# Editing an antibody Fv against the immunity protein Imm1

Target, Imm1 from Micromonospora: MKTVGFFRELGPEPVEVYAESIHDHLAASPLPDATLVTRYLRDGHGLIDVMGAERDVLGSGRFLVGGASVMTDGTWLWRDDLQFYLATYHVRLPEEFLALVRANDYQVPDLPIEELRAASKEAMRILGYHQAPFPPPP

Starting Fv, numbered sequentially along each chain: VH: QVQLQQPGAELVMPGASVKLSCKASGYTSTNDKMHWVKQRPGEGLEWIGEIRLSGYTTNDNQKFKGKATLTVDKSSSTAYMQLSSLTSEDSAVYYCARFLFLIEDLGLSTYWGQGTSVTVSS VL: DIQMTQSPSSLSASLGGKVTITCKASQDIYRVLAWYQHKPGKGPRLLIHYASTLQPGIPSRFSGSGSGRDYSFSISNLEPVDIATYYCLQLIVVYTFGAGTKLELK

Every structure and binding outcome here comes from computation rather than experiment.

## VH N31R + K33F

VH N31R + K33F, placed in the starting design, is predicted to shift binding very unfavorably. In CDR-H1, VH Asn31 rests against target Arg42 and hydrogen-bonds to target Gln83, while VH Lys33 grazes target Asp49 and Asp80. The variant has no reliable pose, perhaps because arginine now faces arginine and a hydrophobic ring faces acids.

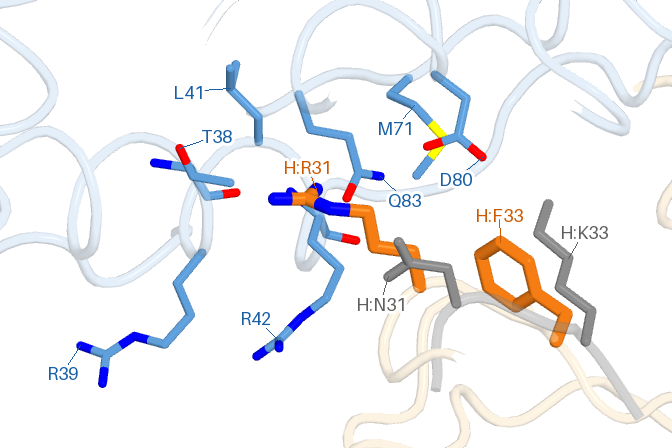
VH N31R + K33F on the earlier pose near target Arg42, Asp80 and Gln83, with old side chains gray, new ones orange and target residues blue. These views use one predicted model apiece and draw its polar contacts as dashes; the text counts only contacts that most of the models share.

## VH F99A + L100Y

One would expect VH F99A + L100Y to bind more weakly than the running best. Both original CDR-H3 residues lie against target Met51, and VH Leu100 also meets target Gly52 and Val65. Shrinking one while enlarging the other may spoil this fit, though the new pose is uncertain.

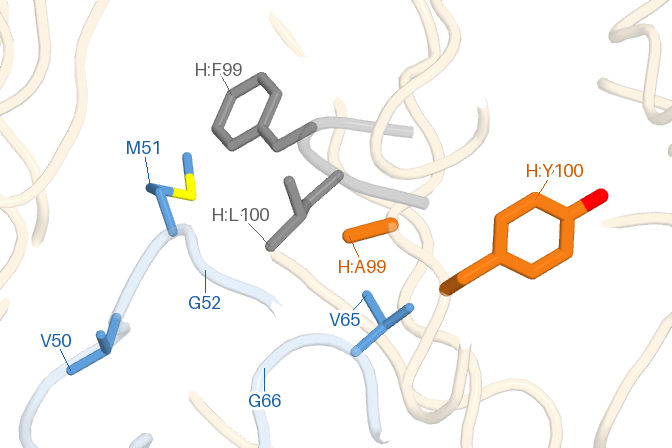
VH F99A + L100Y on the earlier pose near target Met51, Gly52 and Val65.

## VH L100F + L102S + VL Y30H

Following VH L100F + L102S + VL Y30H, the Fv is predicted to bind less tightly. VH Leu102 contacts target Phe63, and VL Tyr30 in CDR-L1 covers target Met124, Tyr129 and His130. The smaller, more polar replacements probably give up packing, and position 100 may again resent a ring, but no dependable pose confirms either.

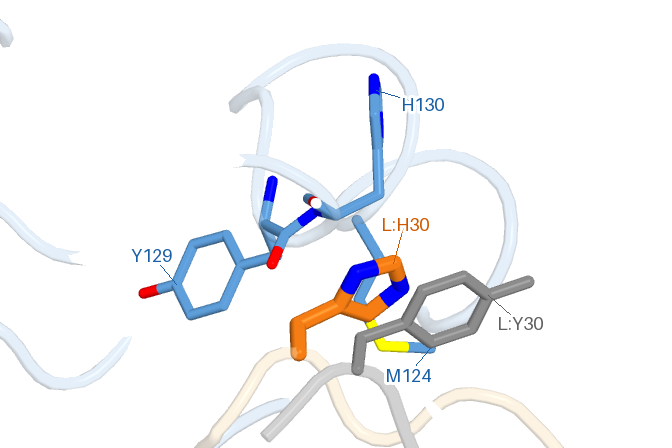
VL Y30H on the earlier pose near target Met124, Tyr129 and His130.

## VH F101Y + E104P + L106R

VH F101Y + E104P + L106R pushes predicted binding upward, giving a new running best. Within CDR-H3, position 101 only brushes target Val65 before and after, and the other two make no lasting contact. VL Val93 newly reaches target Leu116, but the contacts explain little. Proline may stiffen the loop.

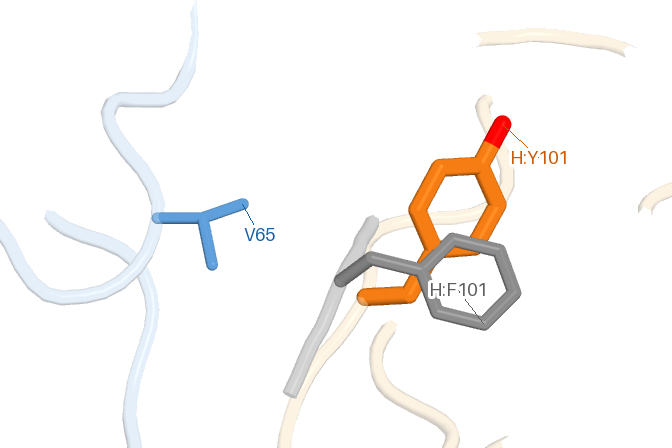
VH F101Y beside target Val65.

## VL L91R + V93M + Y95T

In the running best, VL L91R + V93M + Y95T shifts predicted binding sharply for the worse. In CDR-L3, VL Leu91 and Val93 form backbone hydrogen bonds with target Asp49 and Leu47, respectively, and VL Tyr95 leans on that aspartate. No trustworthy pose remains, so the longer side chains may disrupt this close pairing.

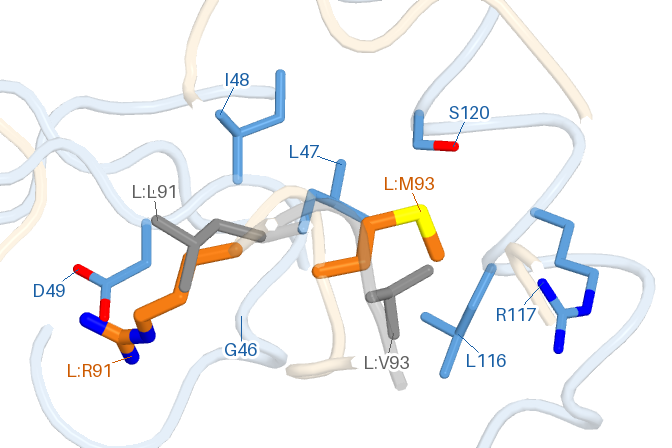
VL L91R + V93M on the earlier pose near target Leu47, Asp49 and Leu116.

## VH H35S + Y56I + L102I

VH H35S + Y56I + L102I would be expected to bind far more weakly than the running best. VH Ser35 loses histidine's slight contact with target Asp49, and VH Ile56 in CDR-H2 loses tyrosine's packing and hydrogen bond at target Asp43. The pose shifts, moving VH residue 102 from target Phe63 to Met124, so blame cannot be assigned.

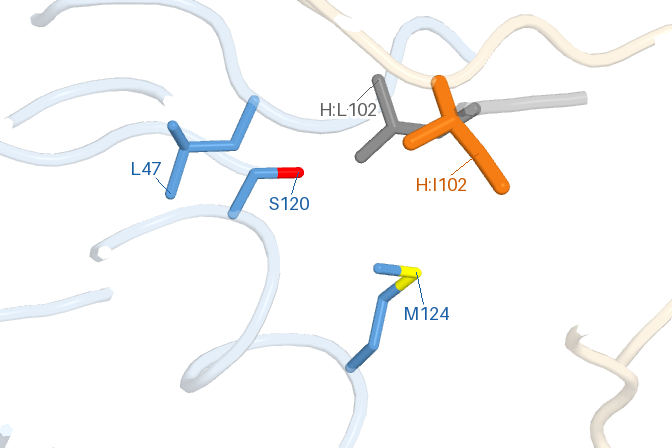
VH L102I near target Met124, with the old binder laid onto the new pose.

## VH Y56F + VL Y30V + Y95V

With VH Y56F + VL Y30V + Y95V, the modelled Fv binds much less tightly. The pose changes: VH Phe56 leaves target Asp43, VL Val30 leaves the patch around target Tyr129, and VL Val95 leaves target Asp49. Losing a hydroxyl and two broad rings plausibly loosens several anchors at once.

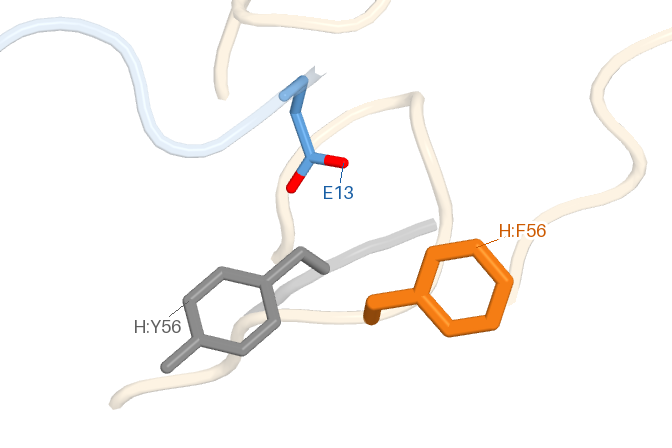
VH Y56F near target Glu13, with the old binder laid onto the new pose.

## VH R52K + S54D + VL R31K

VH R52K + S54D + VL R31K drives predicted binding steeply downward. VH Arg52 forms a salt bridge with target Asp80 and hydrogen-bonds to the backbone of target Arg42, which VH Ser54 also touches. VL Arg31 only skims target Pro133. The variant's pose is unresolved. Lysine keeps the charge but may not reproduce arginine's bonding geometry.

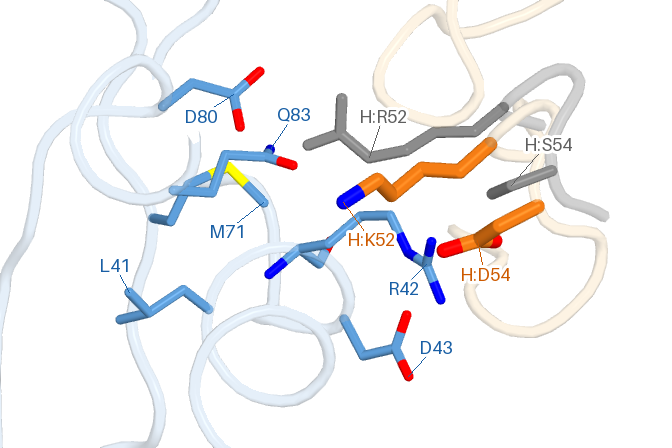
VH R52K + S54D on the earlier pose near target Arg42 and Asp80.

## VH R52K + Y56R + VL R31G

Placing VH R52K + Y56R + VL R31G in the running best shifts computed binding very unfavorably. The CDR-H2 edits alter the residues holding target Arg42, Asp43 and Asp80, and glycine may loosen CDR-L1. No credible pose results. Lysine at VH 52 is again suspect, though never tested alone.

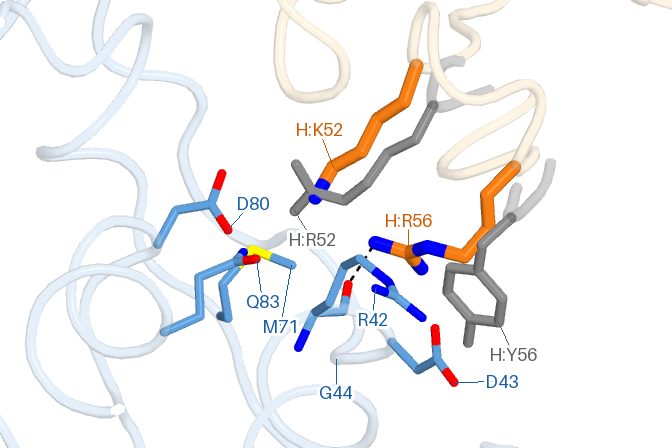
VH R52K + Y56R near target Arg42, Asp43 and Asp80.

## VH Y56R + I103S

One would expect VH Y56R + I103S to bind far more weakly than the running best. Arginine could in principle pair with target Asp43, as tyrosine's replacement, yet no reliable pose appears. VH Ile103 has no persistent target contact, so any harm from serine may act through CDR-H3 shape.

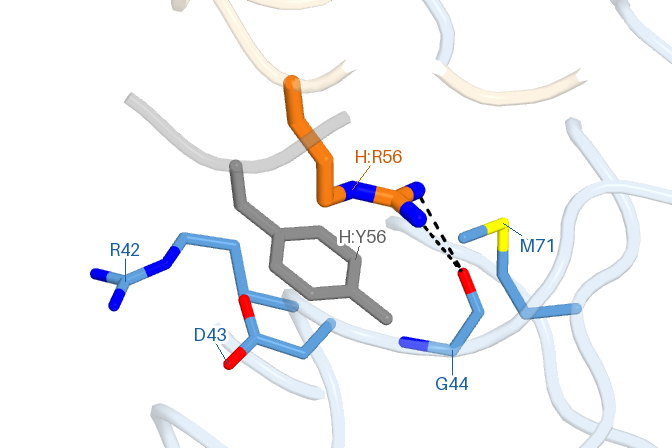
VH Y56R near target Arg42 and Asp43.

## VL R31Q + L91V

After VL R31Q + L91V, the Fv is predicted to bind much less tightly. VL Gln31 loses the faint contact with target Pro133. VL Val91 keeps target Met51 but loses both packing and backbone bonding with target Asp49, and the pose shifts. Branching next to the backbone may suit this site poorly.

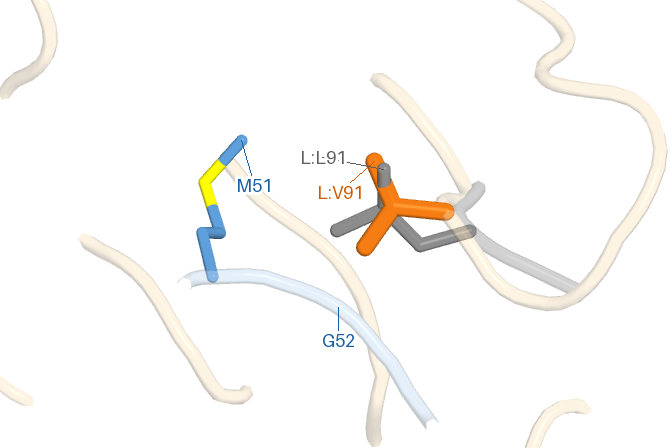
VL L91V near target Met51 and Gly52, with the old binder laid onto the new pose.

## VH K33R + S54D + VL Y95K

VH K33R + S54D + VL Y95K pushes predicted binding upward and becomes the running best. VH Arg33 turns a glancing contact into a salt bridge with target Asp80, while VL Lys95 keeps its packing on target Asp49 and adds a salt bridge. VH Asp54 only grazes target Arg42. The charge pairs probably outweigh the changes at target Asp43, where VH Thr57 gains a hydrogen bond and VH Tyr56 lets go.

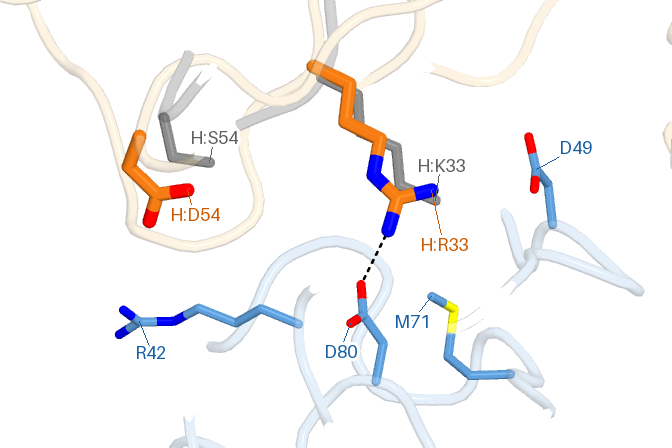
VH K33R + S54D near target Arg42, Asp49 and Asp80.

## VH R52Q + Y101L

VH R52Q + Y101L leaves predicted binding about where it was and is not retained. VH Gln52 gives up the salt bridge to target Asp80 but packs against target Arg42 and bonds to its backbone. VH Arg33 may make the lost charge dispensable. VH Leu101, like tyrosine, merely brushes target Val65.

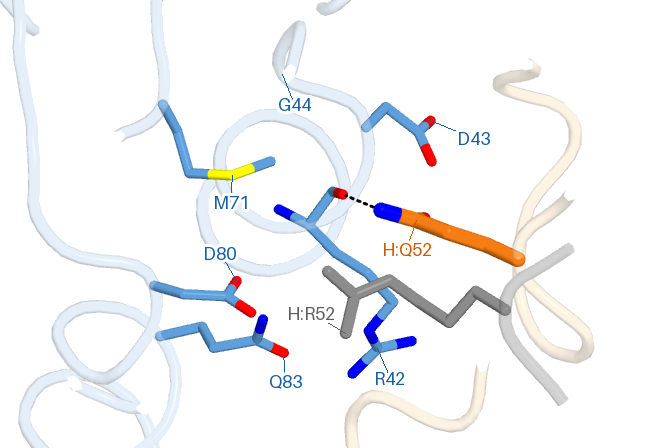
VH R52Q near target Arg42 and Asp80.

## VH Y56R + F99R

VH Y56R + F99R would be expected to bind far more tightly, and it becomes the running best. Previously disengaged, VH position 56 now forms a salt bridge with target Asp43, despite lying against the like-charged target Arg39. VH Arg99 trades slight contact with target Met51 for a salt bridge to Asp49 and packing on Val65. The pose shifts, bringing VH Tyr101 onto target Leu64. Since Y56R appeared in earlier losing designs, its value probably depends on context.

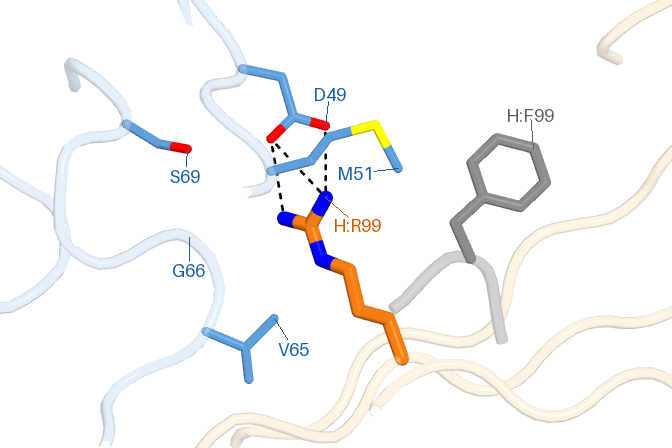
VH F99R near target Asp49, Met51 and Val65, with the old binder laid onto the new pose.

## VH R56K + L102I + VL V93E

Following VH R56K + L102I + VL V93E, predicted binding is much less tight. In a shifted pose, VH Lys56 loses target Asp43, and VH Ile102 keeps target Phe84 but loses Arg62 and Leu64. VL Glu93 abandons target Leu47 and Leu116, hydrophobic neighbors that likely disfavor a charge.

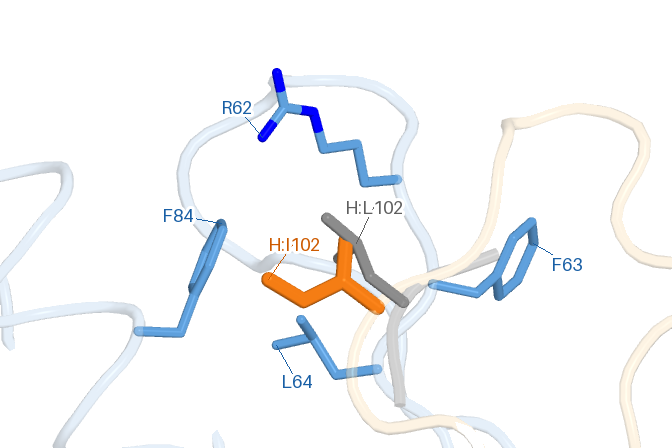
VH L102I near target Arg62, Leu64 and Phe84.

## VH I103V + R106N + VL V94M

VH I103V + R106N + VL V94M pushes predicted binding essentially nowhere, so the running best stands. VH Val103 preserves the backbone bond to target Phe63 and the packing on Phe63 and Val65, and VH Asn106 still contacts that phenylalanine. VL position 94 stays marginal, brushing target Arg117 instead of Ile113.

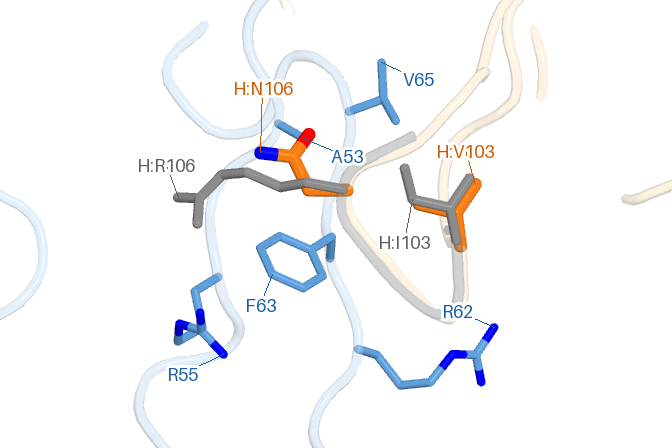
VH I103V + R106N near target Phe63 and Val65.

## VH T57I + Y101I

VH T57I + Y101I, placed in the running best, shifts predicted binding very unfavorably. VH Ile57 loses threonine's contact with target Asp43. VH Ile101 retains the backbone bond to target Val65 but loses tyrosine's packing on target Leu64, Gln83 and Phe84 and its hydrogen bond to the Asp80 backbone. Leucine was tolerated while this position was peripheral, so the ring probably matters only once engaged.

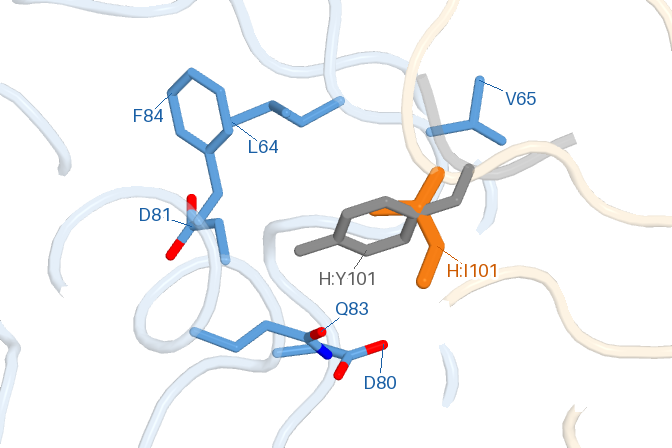
VH Y101I near target Leu64, Val65, Asp80 and Phe84.

## What Imm1 favors in a binder

The best design carries VH K33R + S54D + Y56R + F99R + F101Y + E104P + L106R + VL Y95K. It has a confidently modelled interface and is predicted to bind far better than the start.

Final Fv: VH: QVQLQQPGAELVMPGASVKLSCKASGYTSTNDRMHWVKQRPGEGLEWIGEIRLDGRTTNDNQKFKGKATLTVDKSSSTAYMQLSSLTSEDSAVYYCARRLYLIPDRGLSTYWGQGTSVTVSS VL: DIQMTQSPSSLSASLGGKVTITCKASQDIYRVLAWYQHKPGKGPRLLIHYASTLQPGIPSRFSGSGSGRDYSFSISNLEPVDIATYYCLQLIVVKTFGAGTKLELK

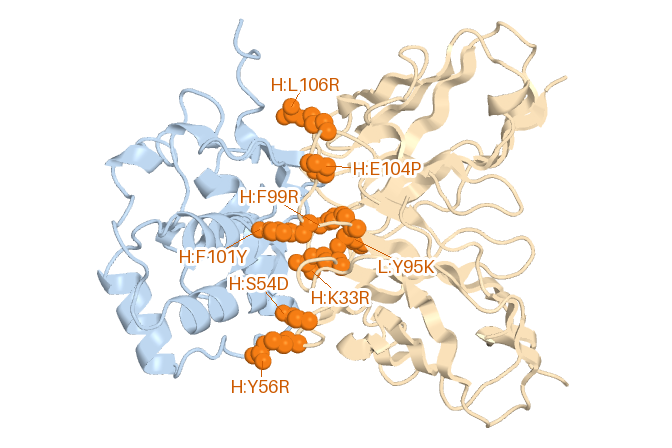
The final complex, with the target pale blue, the binder pale orange and changed side chains as orange spheres.

The predictions favor positive side chains facing the target's acids: VH Arg33 at Asp80, VH Arg56 at Asp43, and VH Arg99 and VL Lys95 at Asp49. VH Asn31 and Asp54 complement target Arg42, while VH 52 accepts arginine or glutamine.

They also favor aromatic and aliphatic packing alongside backbone pairing. VH Tyr101, Leu102 and Ile103 (or valine) hold target Arg62 through Val65 and Phe84. VL Leu91 and Val93 pair with target Asp49 and Leu47, and VL Tyr30 covers target Met124, Tyr129 and His130.

Changes to avoid include shrinking the engaged tyrosines, altering VL 91 or 93, replacing VH Leu102, and substituting lysine for the CDR-H2 arginines. Because every design combines edits, these preferences remain inferences.